# Tuning a nanobody against a UbiC transcription regulator-associated domain-containing protein

The target is a UbiC transcription regulator-associated domain-containing protein, or possibly one domain of it: MPEAHENSSEPHEPYEPHEPSESREPHEPRGPQDPHEPPTPRIRWTRPNLRYQWEKDRARFPKERRARSGVMEYDTGLPASELVFHASYRDVPADPALAAAFGVPEGTVLVERTYRTRPAAERAPLALVTSRLVRHMVAANPDLLTEAREPWPGGTPHQLATVGIELDRVEDRVTSRPPTAAEIRELDLPPGAAVLLLRKRCFDTAGRVVELSDITLPADRTELVFTTPLRPW

The starting binder is a nanobody (VHH): QVQLVESGGGLVQPGGRLRLSCAASGFTGNPNAMQWYRQSPGTERELVAAINKDGDVTDYGDSVKGRFTISRDNAKTTVYLEMNSLKPEDTATYYCSAITSGKRYWGRGTQVTVSS

Predicted complex (target, then binder):
Amino acid sequence: MPEAHENSSEPHEPYEPHEPSESREPHEPRGPQDPHEPPTPRIRWTRPNLRYQWEKDRARFPKERRARSGVMEYDTGLPASELVFHASYRDVPADPALAAAFGVPEGTVLVERTYRTRPAAERAPLALVTSRLVRHMVAANPDLLTEAREPWPGGTPHQLATVGIELDRVEDRVTSRPPTAAEIRELDLPPGAAVLLLRKRCFDTAGRVVELSDITLPADRTELVFTTPLRPW
Amino acid sequence: QVQLVESGGGLVQPGGRLRLSCAASGFTGNPNAMQWYRQSPGTERELVAAINKDGDVTDYGDSVKGRFTISRDNAKTTVYLEMNSLKPEDTATYYCSAITSGKRYWGRGTQVTVSS
Repeated sequence: MPEAHENSSEPHEPYEPHEPSESREPHEPRGPQDPHEPPTPRIRWTRPNLRYQWEKDRARFPKERRARSGVMEYDTGLPASELVFHASYRDVPADPALAAAFGVPEGTVLVERTYRTRPAAERAPLALVTSRLVRHMVAANPDLLTEAREPWPGGTPHQLATVGIELDRVEDRVTSRPPTAAEIRELDLPPGAAVLLLRKRCFDTAGRVVELSDITLPADRTELVFTTPLRPW
Repeated sequence: QVQLVESGGGLVQPGGRLRLSCAASGFTGNPNAMQWYRQSPGTERELVAAINKDGDVTDYGDSVKGRFTISRDNAKTTVYLEMNSLKPEDTATYYCSAITSGKRYWGRGTQVTVSS
């Protein structure tokens, strides 16, 4: 019997991060389509700013709840089995611009975290993500200095909570430009597509910048959604 | 009630060694990460060593790498700091620390003095 496909208009439960169960082998691409069928559309997704509060709230949940689903599943609507995740860490010294953006001295060691999440059916990741933490702010939990525990249940908000850091606000700075040749290859961009450049700064309750991410998004299939609740009179 | 109690401090000559212990009680299970900090008069408290819950990942302050070793015994809920090749610059009050449920806890500290 066919099951009705239902568009949800109800608020989602908070996401729980998850470990991809089949991330070691990508799914094979679909075979050639019937030439009389239109090509399968590229996965399109939204990135809403309201997700930040949900991520913070999840940091307080037990691990089992934090492990169930991640932000990419939320944004794409895809199950974990259809996503392939990769993370890589390295220590880098802060150059003058990063040092200024963090409010730390030049040469301060950062933990630079490169993240890629790819729909298994596609060749390119959803975005190019470079995240940075200040090493000395997080070294009290050495698990934060290595990618060995990725994907981390509860993501960066929970990681920071394990060293006593509570997020207060997030600043998103968005620009656009033509892609570099490397971005065209890495994101599999169609001719004429632009990239959206998102610089995210996360501030703790003491006013420190505790995370800075540079996120390159394929403009042909990504929508940024900004919702600002207004107080009633 | 959560409690961290350090022991093993004392007076030692340069080049000597000491072993600090920190017994943790009142936690539900073993704390996720545990640390040693130190503070000399007129300075800020600095991280000396950190160890994760399983004991398989550690990190050290630059001035103590190669000389100090952190370890833990989860059966006893105790963290250790083995200090070798001690220098006068290592003179400080040493504090044990742990974080659970987003809250940091400190021990009372134990004095280490390196002097001839």

Residues are numbered sequentially along each chain, not by an antibody scheme. All structures and changes in binding are computed predictions, and none is confirmed by measurement.

The site includes a target loop, Ala139 to Asn141, and helical residues around it. The binder's Ala33, Leu47 and Ala50 rest against the loop, and its Gln35 hydrogen-bonds to the backbone of target Ala140. In CDR2, the binder's second recognition loop, Asn52 hydrogen-bonds to target Asp143 and Val57 lies against target Pro142. Binder Asp54 and Asp56 form salt bridges with target Arg149, as binder Asp59 does with target Arg135. From CDR3, Ile99 meets target Thr162 and Val163.

Each candidate is made from the reference, the best design so far, and compared with it.

## Val57Ile

Problem: Would Val57Ile strengthen the binder's grip on the target?

Solution: No, the predicted grip is far weaker, so the reference stays. Binder Val57 rests on target Pro142, whereas the isoleucine candidate cannot be placed reliably. Isoleucine adds just one carbon, and the contacts do not explain so large a loss.

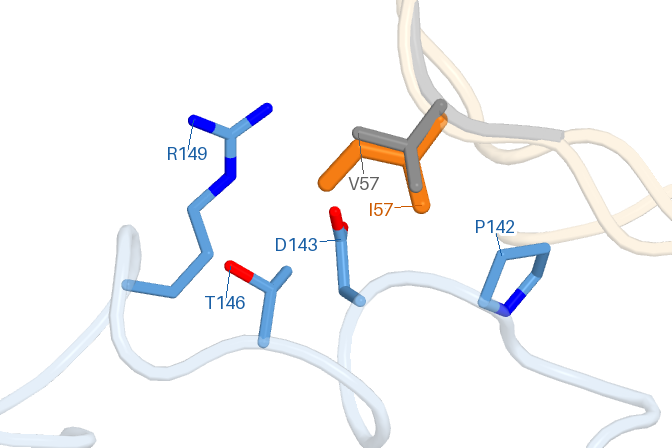
Val57Ile overlaid on the reference pose near target Pro142, with the old side chain gray, the new one orange and target residues blue. Here and below, any dashes link polar atoms that lie close in one sampled model; only those that persist from model to model count as bonds in the text.

## Ala33Gly + Ala50Tyr

Problem: Is Ala33Gly + Ala50Tyr bad news for binding?

Solution: Yes, it is predicted to be very bad news, and both mutations are dropped. Binder Ala33 touches target Asn141, and binder Ala50 touches target Ala140 and Pro142. The candidate has no dependable pose. Glycine may give up packing, or tyrosine may crowd the loop, but their effects cannot be separated.

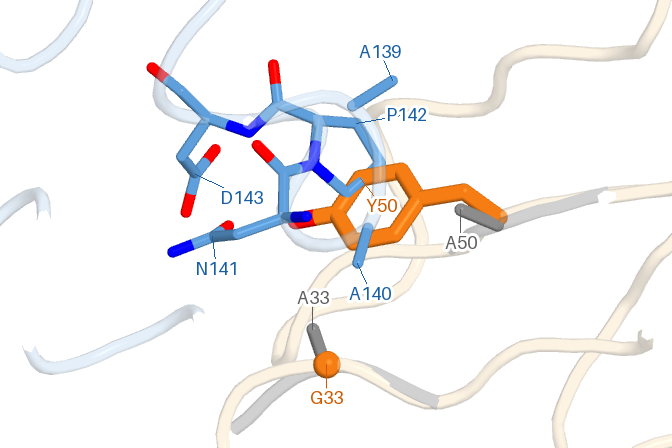
Ala33Gly + Ala50Tyr overlaid on the reference pose beside target Ala140, Asn141 and Pro142.

## Ile99Val

Problem: How does Ile99Val change binding?

Solution: It severely erodes predicted binding, so isoleucine stays. Binder Ile99 lies against target Thr162 and Val163, while with valine the binder's placement is uncertain. The shorter side chain may fail to reach this helical patch.

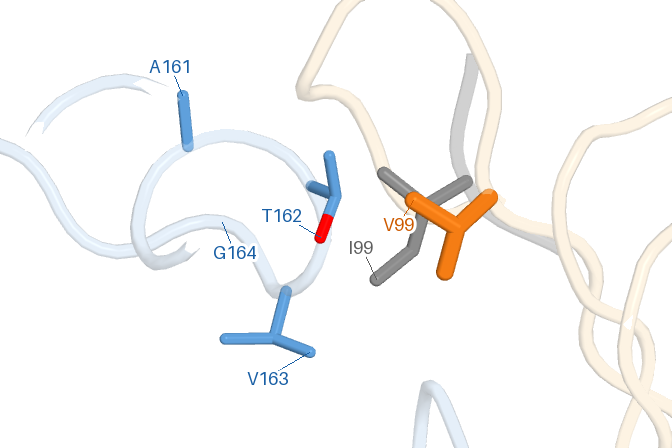
Ile99Val overlaid on the reference pose near target Thr162 and Val163.

## Ile51Val + Asp56Ser

Problem: Which way does affinity move with Ile51Val + Asp56Ser?

Solution: Steeply downward in the prediction, and neither mutation is kept. Binder Ile51 only grazes target Pro142, while binder Asp56 pairs with target Arg149. No convincing complex emerges for the candidate. Losing the negative charge is a plausible cause, although the change at position 51 could also matter.

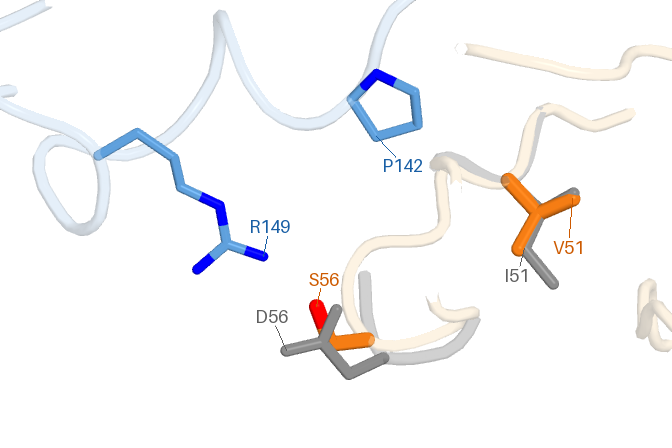
Ile51Val + Asp56Ser overlaid on the reference pose with target Pro142 and Arg149.

## Val57Met

Problem: Is binding better after Val57Met, or not?

Solution: It is computed to be far worse, and the reference stands. Valine sits against target Pro142, but methionine yields no trustworthy pose. A long, flexible chain may suit the proline ring less well than a compact, branched one.

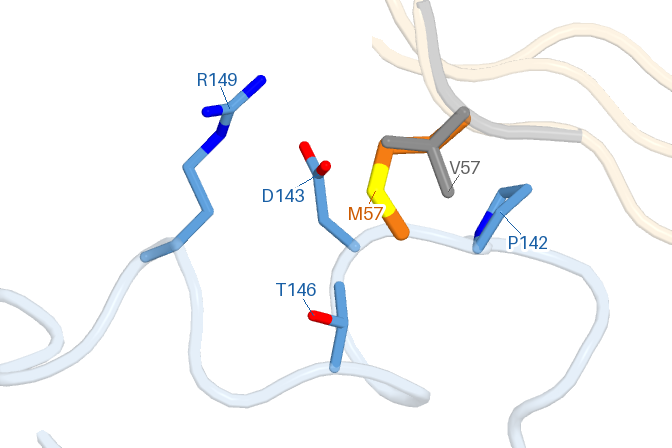
Val57Met overlaid on the reference pose near target Pro142 and Arg149.

## Ile99Met

Problem: Would Ile99Met tighten the binder's hold?

Solution: No, predicted binding stays roughly where it is, and the reference keeps Ile99. Isoleucine contacts target Thr162 and Val163, while methionine retains only Val163. Alongside the valine result, this suggests that hydrophobic reach matters more here than exact shape.

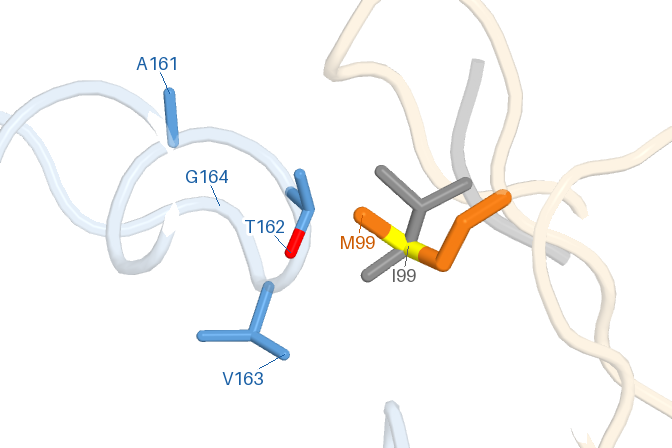
Ile99Met beside target Thr162 and Val163.

## Ser101Ile

Problem: Does Ser101Ile spell bad news for binding?

Solution: No, the prediction is good news, and this candidate becomes the reference. Ser101 in the binder's CDR3 has no lasting contact with the target, whereas isoleucine settles against target His158, Ala161 and Thr162. The larger, nonpolar side chain probably covers helical surface that serine leaves exposed.

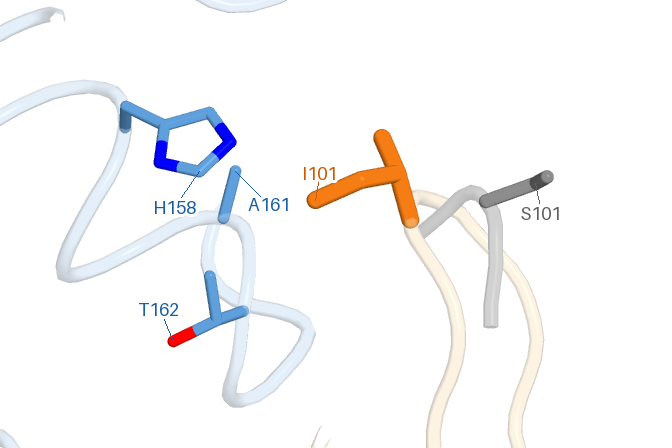
Ser101Ile beside target His158, Ala161 and Thr162.

## Asp56Trp + Val57Asn

Problem: Briefly, what does Asp56Trp + Val57Asn do to binding?

Solution: It sharply reduces modelled binding, and the pair is discarded. In the reference, binder Asp56 forms a salt bridge with target Arg149 and binder Val57 meets target Pro142. The new contacts cannot be assigned with confidence. Tryptophan removes a charge and asparagine replaces a nonpolar group with a polar one, so either or both could be responsible.

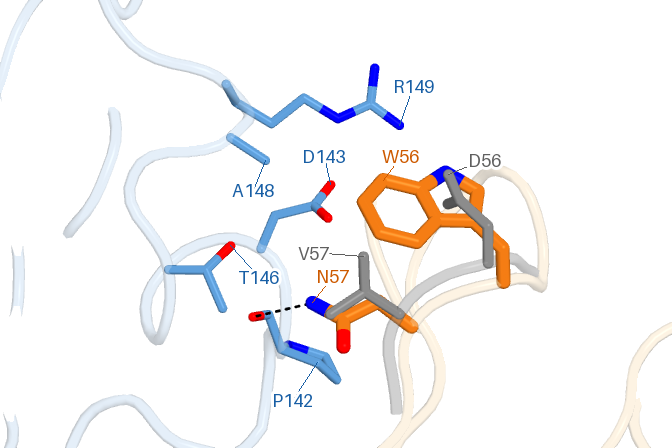
Asp56Trp + Val57Asn near target Pro142 and Arg149.

## Ala33Trp

Problem: In which direction does Ala33Trp move affinity?

Solution: Predicted affinity falls a long way, so alanine remains. Binder Ala33, in CDR1, sits against target Asn141, and the tryptophan candidate finds no reliable placement. A spot that accommodates a methyl group probably lacks room for an indole ring.

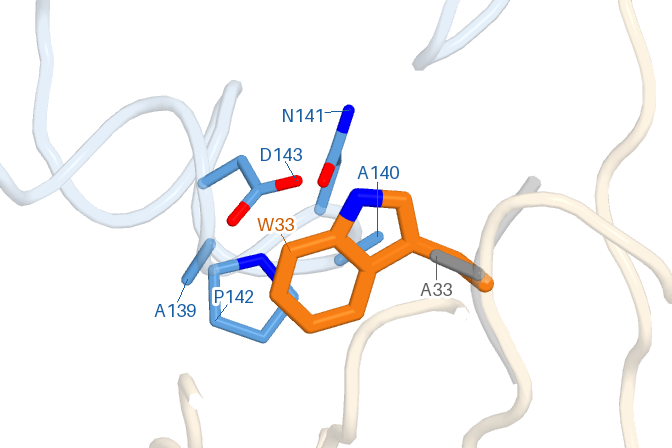
Ala33Trp overlaid on the reference pose beside target Ala140 and Asn141.

## Gly102Leu

Problem: Is binding better after Gly102Leu, or not?

Solution: Better, according to the prediction, and Leu102 joins Ile101 in the reference. This CDR3 glycine hardly reaches target Ala161. Leucine lies against target Ala161, Gly164 and Glu166, where a helix gives way to a loop, and its backbone hydrogen-bonds to that of Ala161. It may both add packing and steady a backbone that glycine leaves flexible.

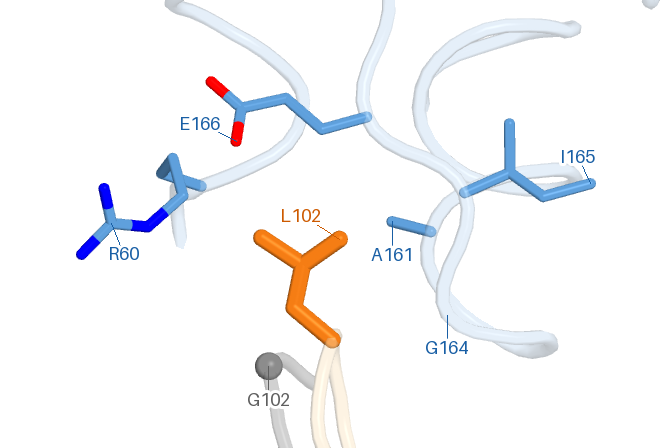
Gly102Leu near target Ala161, Gly164 and Glu166.

## Leu102Asn

Problem: Would Leu102Asn strengthen the grip?

Solution: No, it weakens the predicted grip, so leucine stays. Asparagine keeps no steady contact, losing both the packing and the backbone hydrogen bond to target Ala161. Since asparagine has the same backbone groups, leucine's nonpolar side chain seems to be what holds them in position.

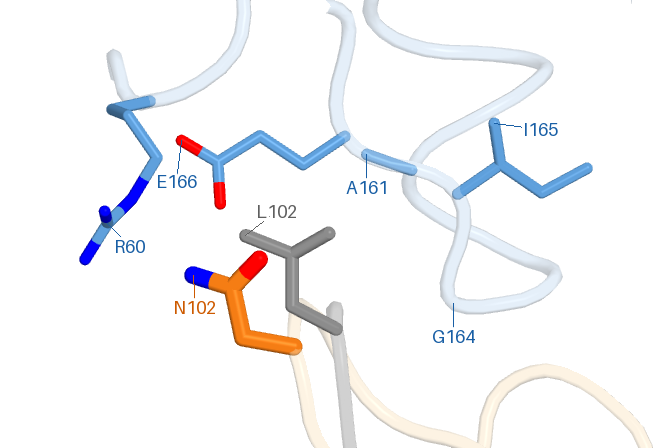
Leu102Asn near target Ala161, Gly164 and Glu166.

## Asn32Tyr + Val57Ile

Problem: Is Asn32Tyr + Val57Ile bad news for binding?

Solution: No, it is good news for computed binding, and both mutations enter the reference. Asn32 in the binder's CDR1 only brushes target Thr162. Tyrosine rests on target His158 and Thr162 and hydrogen-bonds to His158, a role suited to a ring bearing a hydroxyl. Binder Ile57 meets target Pro142, as valine does. Elsewhere, binder Asp56 no longer sits close to the like-charged target Asp143, and binder Ile101 loses touch with target Thr162.

It is tempting to credit tyrosine, since Val57Ile alone fares far worse in the starting design. However, tyrosine is never tested alone and CDR3 has since changed, so the gain belongs to the pair.

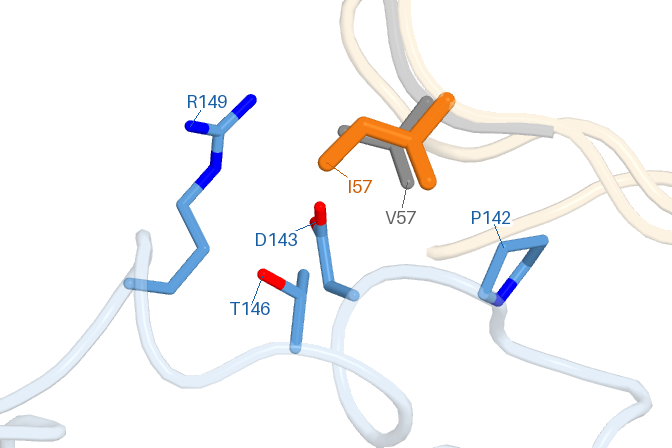
Val57Ile near target Pro142, Asp143 and Arg149.

## Thr58Phe

Problem: In short, how does Thr58Phe alter binding?

Solution: It greatly erodes predicted binding and is not kept. Thr58 in the binder's CDR2 only skims target Pro142, yet phenylalanine leaves the whole pose in doubt. That faint contact does not explain the loss, though a rigid ring might disturb neighbouring binder residues.

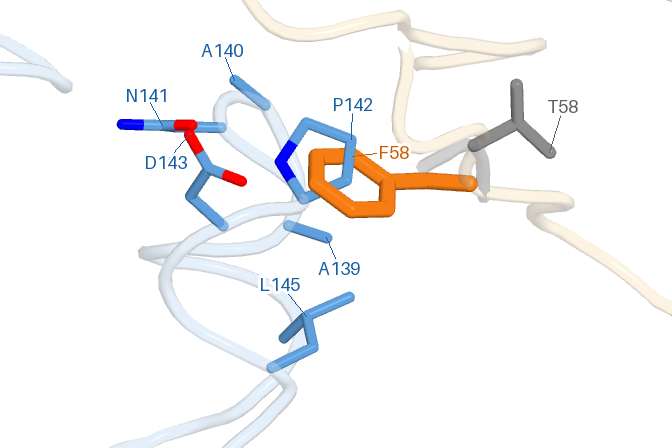
Thr58Phe overlaid on the reference pose near target Pro142 and Leu145.

## Thr58Met

Problem: Where does affinity go with Thr58Met?

Solution: Predicted affinity stays about level, and the reference retains threonine. Both side chains make only glancing contact with target Pro142. Flexible methionine may fit where phenylalanine does not, without adding anything useful.

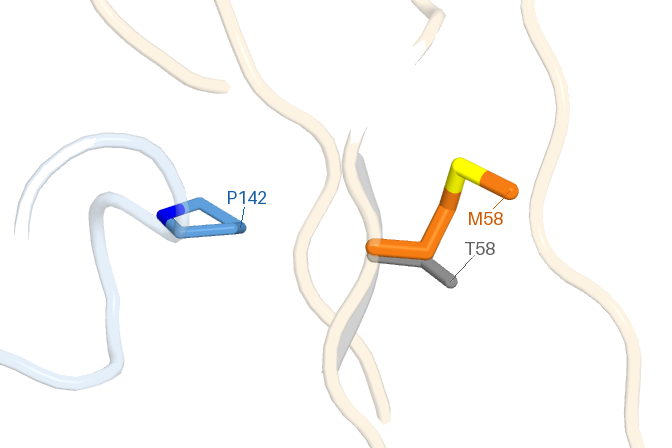
Thr58Met beside target Pro142.

## The final design

The best design carries Asn32Tyr + Val57Ile + Ser101Ile + Gly102Leu. It is predicted to bind far better than the start, and its interface is modelled with confidence.

Its sequence is: QVQLVESGGGLVQPGGRLRLSCAASGFTGNPYAMQWYRQSPGTERELVAAINKDGDITDYGDSVKGRFTISRDNAKTTVYLEMNSLKPEDTATYYCSAITILKRYWGRGTQVTVSS

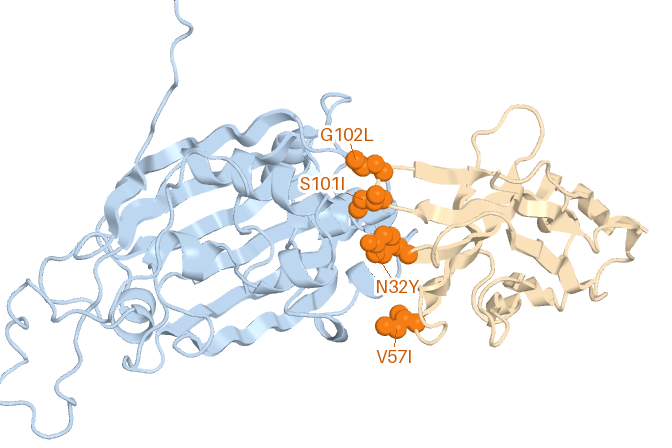
The whole final complex, with the target pale blue, the binder pale orange and side chains that differ from the start as orange spheres.

## What this target wants from a binder

The predictions favor nonpolar coverage of the target from His158 to Glu166. Binder position 99 does best with the reach of isoleucine or methionine, 101 with isoleucine, and 102 with leucine, which also supports a backbone hydrogen bond. Binder Tyr32 against target His158 is favored together with binder Ile57 against target Pro142, although isoleucine's effect there depends on context.

Around the target's Ala139 to Asp143, the favored designs keep small alanines at binder positions 33 and 50, packing from Leu47, and hydrogen bonds from Gln35 and Asn52. They also keep aspartates at 54 and 56 facing target Arg149, and at 59 facing target Arg135. Most of these are never varied alone, so their importance is inferred from the modelled contacts.

The predictions argue against bulky rings at binder positions 33 and 58, methionine at 57, valine at 99 and asparagine at 102. Paired mutations also suggest caution about enlarging Ala50 or removing the charge of Asp56.